Reading a Binding Site One Change at a Time: An Antibody Against a NADAR Domain

An arginine in a loop gives this target site much of its character: a long, positively charged side chain that a binder can meet with an opposite charge, or cover with flat and greasy groups. Around it lie an exposed tryptophan, a patch of hydrophobic residues and several acidic ones. The target is a NADAR domain-containing protein from Actinomycetes, and the binder is an antibody Fv with a heavy chain (HC) and a light chain (LC). Structures and binding effects here are all computed; none has been measured.

Target sequence: MVERVLTAPHPHAAKTLGGRVAGFDQQTWDEHRFDIVVAGNLAEFGQHAALRTFLLATGRRVLVEASPVDRIWGIGLTRDDPAAADPARWRGLNLLGFALMQVRDVLHEESER
Starting binder sequence: VH: DVKLQESGGGSVKLGGSLKLSCVVSGFLSDYHIMSWVRQTPEKRLELVAVIQKMIDFSYYPDNVKGRFTISRDNAENTLYLQMSSLKSEDTALYYCARHQFGSPGLAYWGQGTSVTVSS VL: DIQLTQSPASLAVSLGQRATISCRASQSVNYNGIDDLHWYQHKPGQPPKLLIKYASTLASGVPARFSGSGSGTDFTLNIHPVEEEDTATYYCQHSLVYPFTFGGGTKLEIK

Folding the sequences together gives this model.
Amino acid sequence: MVERVLTAPHPHAAKTLGGRVAGFDQQTWDEHRFDIVVAGNLAEFGQHAALRTFLLATGRRVLVEASPVDRIWGIGLTRDDPAAADPARWRGLNLLGFALMQVRDVLHEESER
Amino acid sequence: DVKLQESGGGSVKLGGSLKLSCVVSGFLSDYHIMSWVRQTPEKRLELVAVIQKMIDFSYYPDNVKGRFTISRDNAENTLYLQMSSLKSEDTALYYCARHQFGSPGLAYWGQGTSVTVSS
Amino acid sequence: DIQLTQSPASLAVSLGQRATISCRASQSVNYNGIDDLHWYQHKPGQPPKLLIKYASTLASGVPARFSGSGSGTDFTLNIHPVEEEDTATYYCQHSLVYPFTFGGGTKLEIK
């Protein structure tokens, strides 16, 4: 079961930094971009009770970023496309959805203390 | 530097089983899609298994579905292909592969491990 | 399944000239303005190497003498100028829907 994520506070800035960082080769920067997005979203979702509650309420569902144009961070599909529920039909890598799933796991571990 | 190394190939009789391994050295993250691709004696390339571990997704084309199982051990950075009920058409050079950041294109490939199925 | 048909099956080109390789898909591999078509180089004794992604974007480290063009169902890989190290078999592959199939290959030789 797939659920759309509506908001990520810093996804654009994190998505574009790799191509503009002087002194790093593109491959090395690409290896860190995912973790940077996780860290940024952990800070945002952890600091805002409504966002934290929303994210934890998604349980163990697969989170997707529905963007018809973003094939890296999104699934390359519009929000209403029925293909979004079938990972075999995604047109993008969904790295933002996966990053938020990791944030959800970290926040869940924190809430169990 | 990402490097992939397959192992476990060999000769096996019709109907037999074989398990291939692929050890990845260098950068590998849980979000990566890993694949097995084979090259037949006729030099055709065929995707035979795909795994996305983060969402428990696997794909198999119809000609191997039910006979092949892909799995991934993230703690050991190792990809597996369990093959059973082997047929002569499964004779091929088997590669493991990983996509690059930003596309489904397979940028990293191993050297391949050979599987021969004989009667 | 989407079938990819490559032509010619083999090609011999003089050093410094242009090699042109065609890939035709049985149905369009374009989705929302993006062509899910990729090219690989496979030299004997080496694993395949990604050359072109999304029809026309060069993969990292690939020389500018390689180029890709086309859209929808008809795609072309061009090599100009052809150099000795370009002797290989070239494959197209789509990534629109599973299974992600490959073309039959085109063997390029330098004459």

Residue numbers simply count along each chain as shown, not by an antibody numbering scheme. The arginine is target R71. In the starting model, LC D36 forms a salt bridge with it, and LC Y31 and I34 lie close by. On the heavy chain, I55 sits among target V62, P87, W90 and F98, while F101 reaches D30, R33, I72 and L95. Each round makes one change to the running best, which is replaced only if the change does better.

HC F27 sits in the first heavy-chain loop, CDR-H1, with its ring against target E31, a helix residue. What happens with F27Y, which keeps the ring but adds a hydroxyl group?

Result: Computed binding goes down, and the running best stays as it is. Y27 hydrogen-bonds to target D35 in place of the contact with E31, and HC R98 gains a salt bridge with E31. These look like gains, so the contacts do not explain the loss. Perhaps the added polar group simply suits this spot less well than a plain ring.

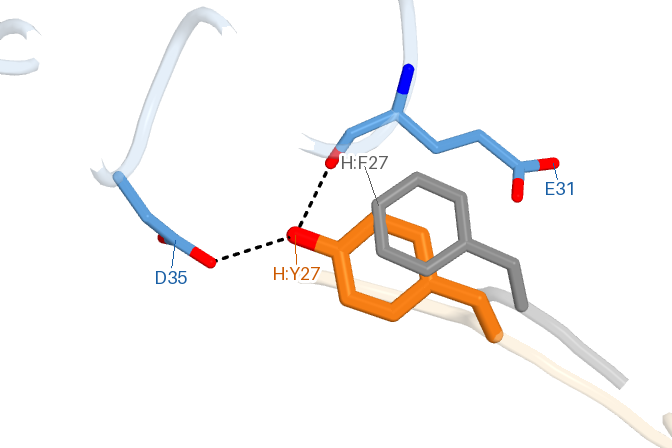
HC F27Y with target residues E31 and D35; the old side chain is gray, the new one orange and the target's residues blue. These views use one predicted model apiece and draw its polar contacts as dashes; a bond that most other predictions lack is treated as absent in the text.

HC H99 is in CDR-H3, the loop at the center of many antibody interfaces, yet here it only grazes target L93. Would H99F, a larger and fully hydrophobic ring, make more of that neighbor?

Result: The change is predicted to impair binding severely, so it is not kept. The model no longer settles on a reliable placement, which leaves no new contacts to interpret. A likely reason is that a bulky, greasy side chain does not suit this position, even with a leucine nearby.

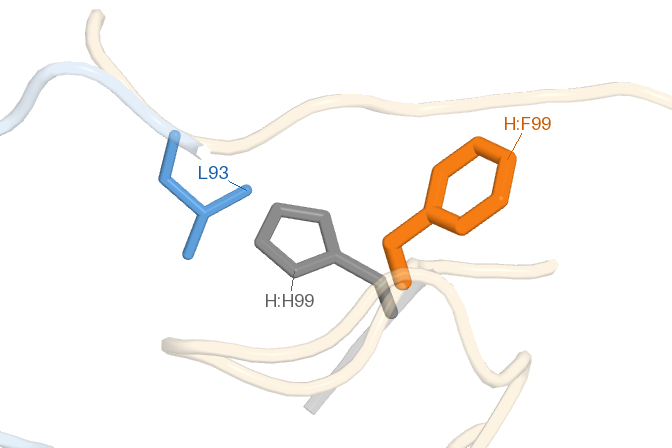
HC H99F, shown with target residue L93.

HC Q52, in CDR-H2, lies against target F98. Q52Y offers an aromatic ring to an aromatic neighbor. Does the swap pay?

Result: No; the modelled interaction gets weaker, and Q52 stays. Y52 does touch both L93 and F98 and hydrogen-bonds to the backbone of L93. HC I33 and F101 also reach L93, and LC D36 adds a salt bridge with R91. But HC I55 loses V62, F57 loses P87 and F101 loses D30. The larger side chain probably gains its own contacts at its neighbors' expense.

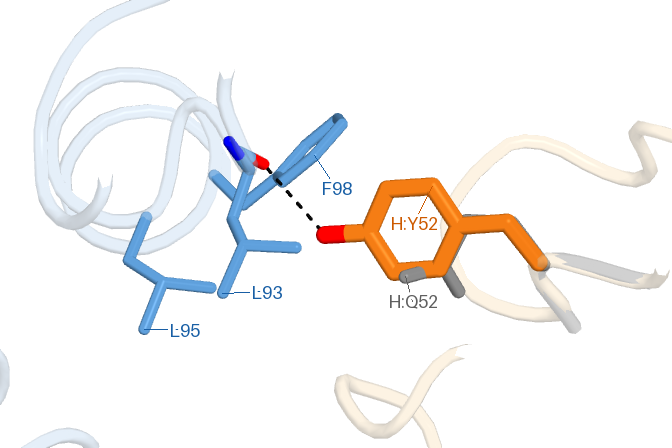
HC Q52Y with target residues L93, L95 and F98, the old binder laid onto the new pose.

HC I55, also in CDR-H2, is surrounded by target V62, P87, W90 and F98. What if I55R puts a long, charged side chain there instead?

Result: The change is computed to be highly unfavorable, and the running best is unchanged. No dependable pose emerges, so the arginine's contacts cannot be read. The chemistry still suggests a reason: a positive charge is a poor replacement for a compact greasy group in hydrophobic surroundings.

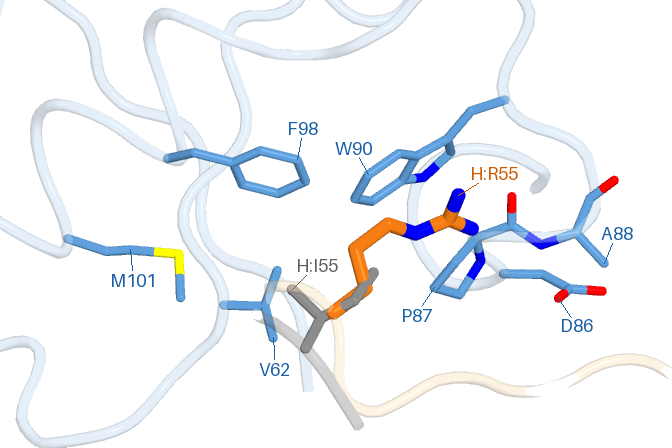
HC I55R near target residues V62, P87, W90 and F98, the variant laid onto the earlier design's pose.

HC M34 belongs to CDR-H1 but has no lasting contact with the target. M34L trades one hydrophobic side chain for another of similar size. Can a residue that does not touch the target matter?

Result: Here it seems to. The change is predicted to improve binding, and the design with L34 becomes the running best. L34 makes no steady target contact either, so the interface does not show why. A subtle effect on packing inside the antibody is possible, but that is only a guess.

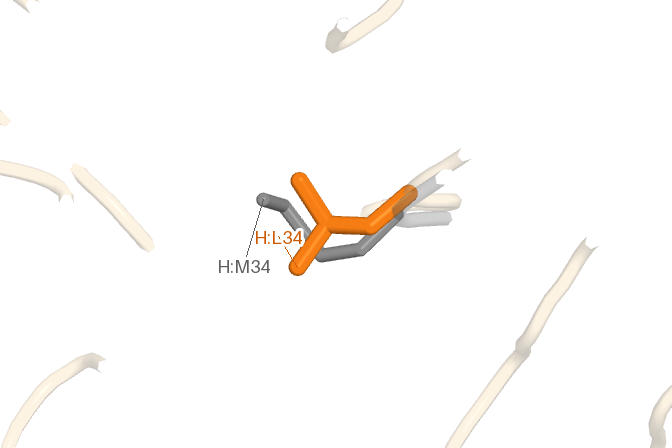
HC M34L; no target residue is close enough to be drawn.

HC Y31, in CDR-H1, rests on target F34 and L95, both helix residues. Y31L keeps a hydrophobic side chain but removes the ring and its hydroxyl. Is greasiness enough?

Result: Computed binding goes down, so Y31 remains. L31 still touches F34 but meets F98 instead of L95. HC F101 picks up F34 while losing R33 and I72, and HC F27 loses E31. The likely reason is that leucine cannot replace the broad aromatic face of tyrosine.

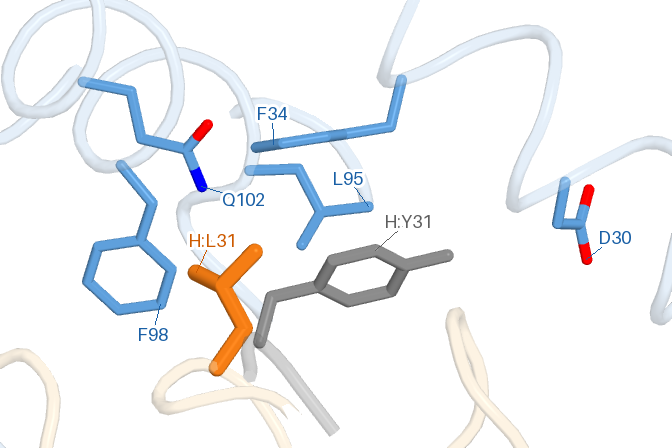
HC Y31L among target residues F34, L95 and F98, with D30 and Q102 also drawn.

Next door, HC H32 has no steady contact with the target. H32S replaces its ring with a much smaller polar group. Is the position free to vary?

Result: Apparently not. The change is predicted to impair binding by a large margin, and it is dropped. S32 makes no steady target contact, and the one listed difference is a gain, HC Y31 against F98. The contacts therefore leave the loss unexplained, though losing the bulk of histidine may disturb the loop itself.

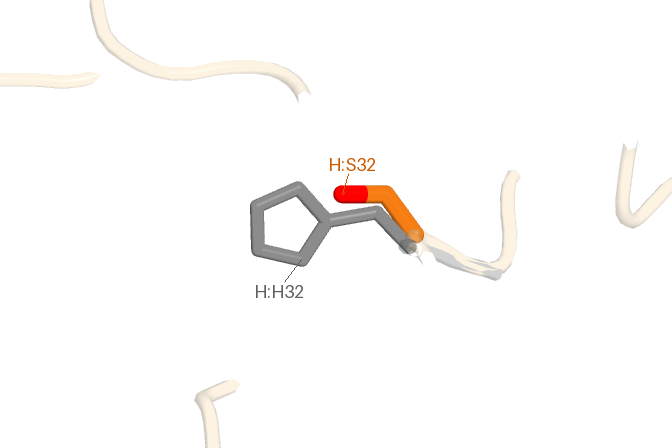
HC H32S; no target residue is close enough to be drawn.

The next round returns to HC H99 in CDR-H3, which still only grazes target L93. This time the change is H99N, to a smaller side chain that is polar and uncharged. How does it compare with histidine?

Result: The modelled interaction gets much stronger, and the design with N99 becomes the running best. Yet N99 has the same marginal contact with L93 that H99 had, so direct contact does not account for the gain. A small polar group may simply fit this part of the loop better.

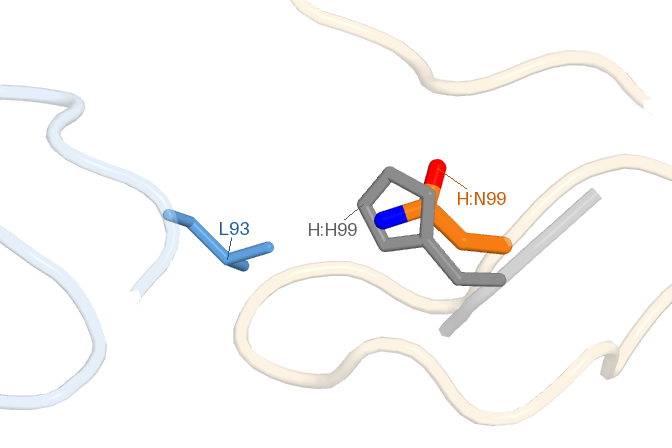
HC H99N beside target residue L93.

On the light chain, Y31 in CDR-L1 lies against target L77 and R91 in the running best. Y31I keeps some greasy bulk but gives up the aromatic ring. Will that do?

Result: The change is computed to be unfavorable, and Y31 is kept. I31 holds on to R91 but not L77. Contacts appear elsewhere: HC H32 hydrogen-bonds to E31, HC R98 forms a salt bridge with E31, and HC M54 reaches Q102. They do not rescue the prediction, perhaps because the smaller side chain covers less of the target's loops.

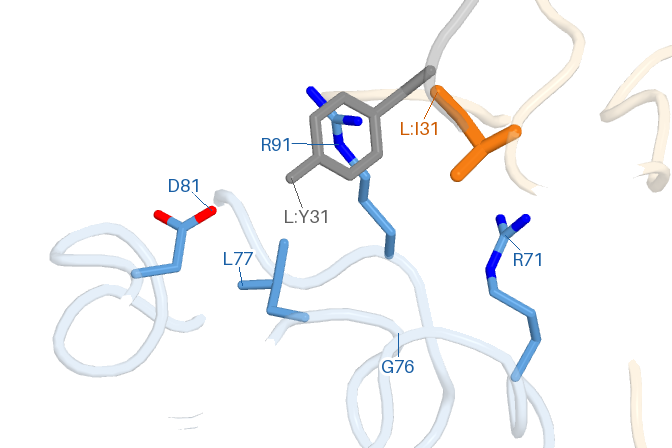
LC Y31I with target residues L77 and R91, and R71, G76 and D81 also drawn.

LC I34, in the same loop, sits against target R71. I34V trims it slightly while keeping its hydrophobic character. Does the arginine notice?

Result: Computed binding is about the same, so the running best stays. V34 only just reaches R71. The likely reading is that this contact contributes little, since weakening it costs almost nothing.

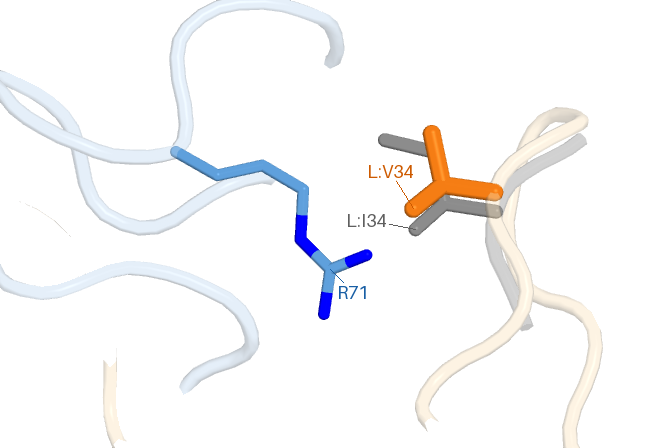
LC I34V with target residue R71.

What if the same I34, still against R71, becomes leucine instead? I34L keeps the size and changes the branching.

Result: Again there is no real difference in predicted binding, and I34 is retained. L34, too, has only a slight contact with R71. That fits the idea that modest hydrophobic side chains are interchangeable here.

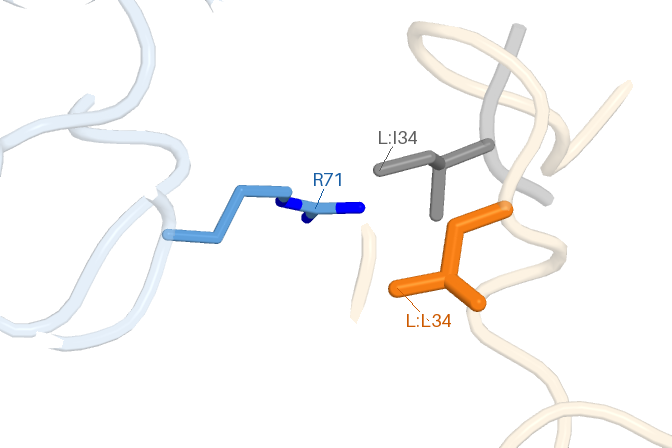
LC I34L with target residue R71.

Back in CDR-H3, HC N99 still grazes target L93. N99L swaps its polar side chain for a hydrophobic one that might be expected to like a leucine. Does it?

Result: The change is predicted to impair binding strongly, and N99 stays. L99 has no steady target contact; HC F101 loses W73, while HC Y31 gains F98. Together with the phenylalanine tried earlier, this suggests that greasy side chains are poorly suited to this position.

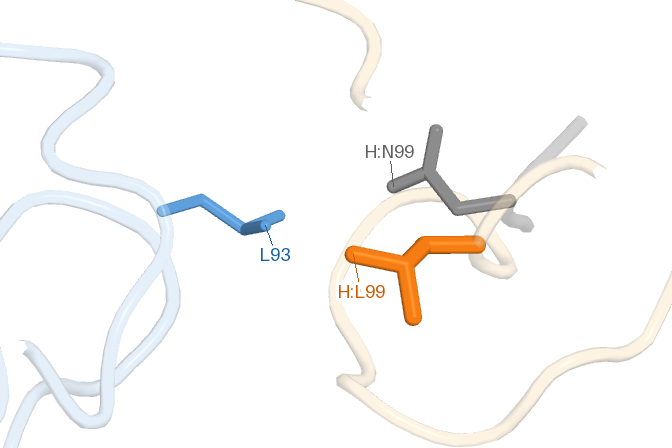
HC N99L beside target residue L93.

LC P99 is in CDR-L3 and has no steady contact with the target. P99R replaces a short, rigid residue with a long, positively charged one, in an area that already holds target R89 and R91. Does the reach help, or does the charge hurt?

Result: The change is predicted to improve binding, and the design with R99 becomes the running best. R99 lies against A88, a contact LC Y98 gives up. Nearby, LC D36 adds a salt bridge with R91, L96 touches R89, and the backbones of V97 and W90 hydrogen-bond. The longer side chain probably helps by reaching a surface that proline does not.

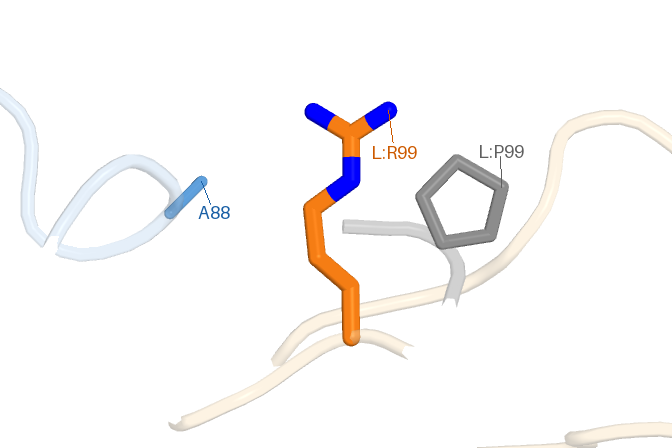
LC P99R with target residue A88, the old binder laid onto the new pose.

HC Y31 still rests on target F34 and L95. Y31D puts a small, negatively charged side chain in its place. Can it hold the same spot?

Result: Computed binding goes down, and the running best keeps Y31. D31 still touches F34 and L95, and HC M54 gains Q102, so the contact list alone does not explain the drop. The loss of the aromatic ring, shared with the leucine change, is a plausible reason.

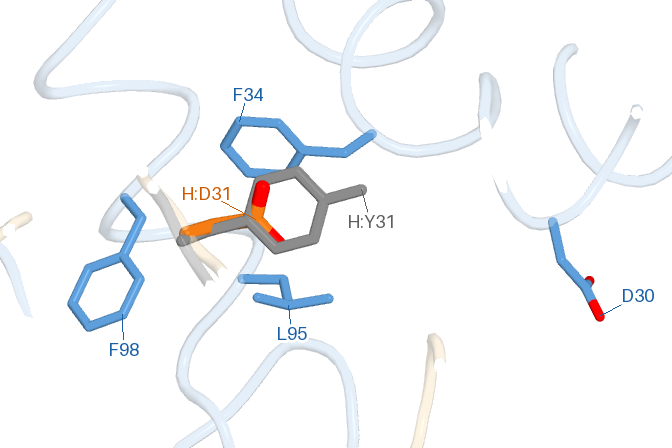
HC Y31D with target residues F34 and L95, and D30 and F98 also drawn.

The overall best is therefore the design carrying HC M34L, HC H99N and LC P99R. Its binding is predicted to be far stronger than that of the starting design, and its modelled interface is confident.

Final binder sequence: VH: DVKLQESGGGSVKLGGSLKLSCVVSGFLSDYHILSWVRQTPEKRLELVAVIQKMIDFSYYPDNVKGRFTISRDNAENTLYLQMSSLKSEDTALYYCARNQFGSPGLAYWGQGTSVTVSS VL: DIQLTQSPASLAVSLGQRATISCRASQSVNYNGIDDLHWYQHKPGQPPKLLIKYASTLASGVPARFSGSGSGTDFTLNIHPVEEEDTATYYCQHSLVYRFTFGGGTKLEIK

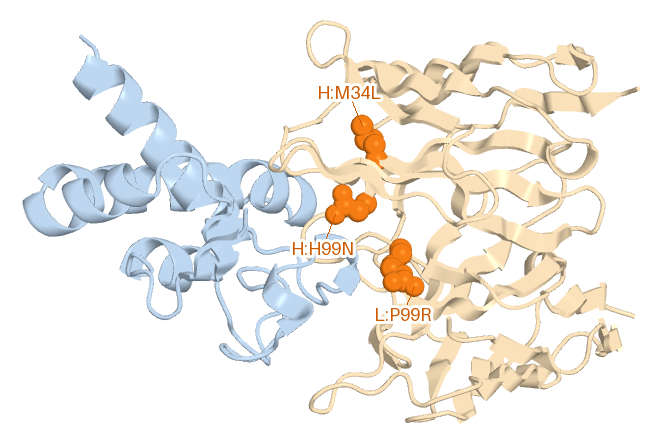
The whole final complex, with the target pale blue, the binder pale orange and the side chains that differ from the start as orange spheres.

What does this target want from a binder? On the heavy chain, the predictions favor a compact hydrophobic residue at 55, among V62, P87, W90 and F98, and advise against a positive charge there. They favor an aromatic residue at 31, facing F34 and L95, since neither leucine nor aspartate replaces tyrosine well. At 27 they prefer phenylalanine to tyrosine, and at 52 glutamine to a bulkier tyrosine. F101 links D30, R33, W73 and L95 in the final model, but it was never varied, so its importance is only inferred.

On the light chain, the predictions favor tyrosine at 31, against L77 and R91, and a long side chain at 99 that can reach A88. D36 pairs its negative charge with R71 and R91, which makes good chemical sense but is likewise untested. Position 34 tolerates small hydrophobic changes.

Some positions matter without touching the target much. At HC 99 the predictions favor a small polar asparagine over histidine, and turn sharply against phenylalanine and leucine. HC 32 is better left as histidine than cut to serine, and HC 34 prefers leucine to methionine, for reasons the contacts do not reveal. The broader lesson is to match greasy with greasy and charge with opposite charge, and not to assume that a residue far from the target is free to change.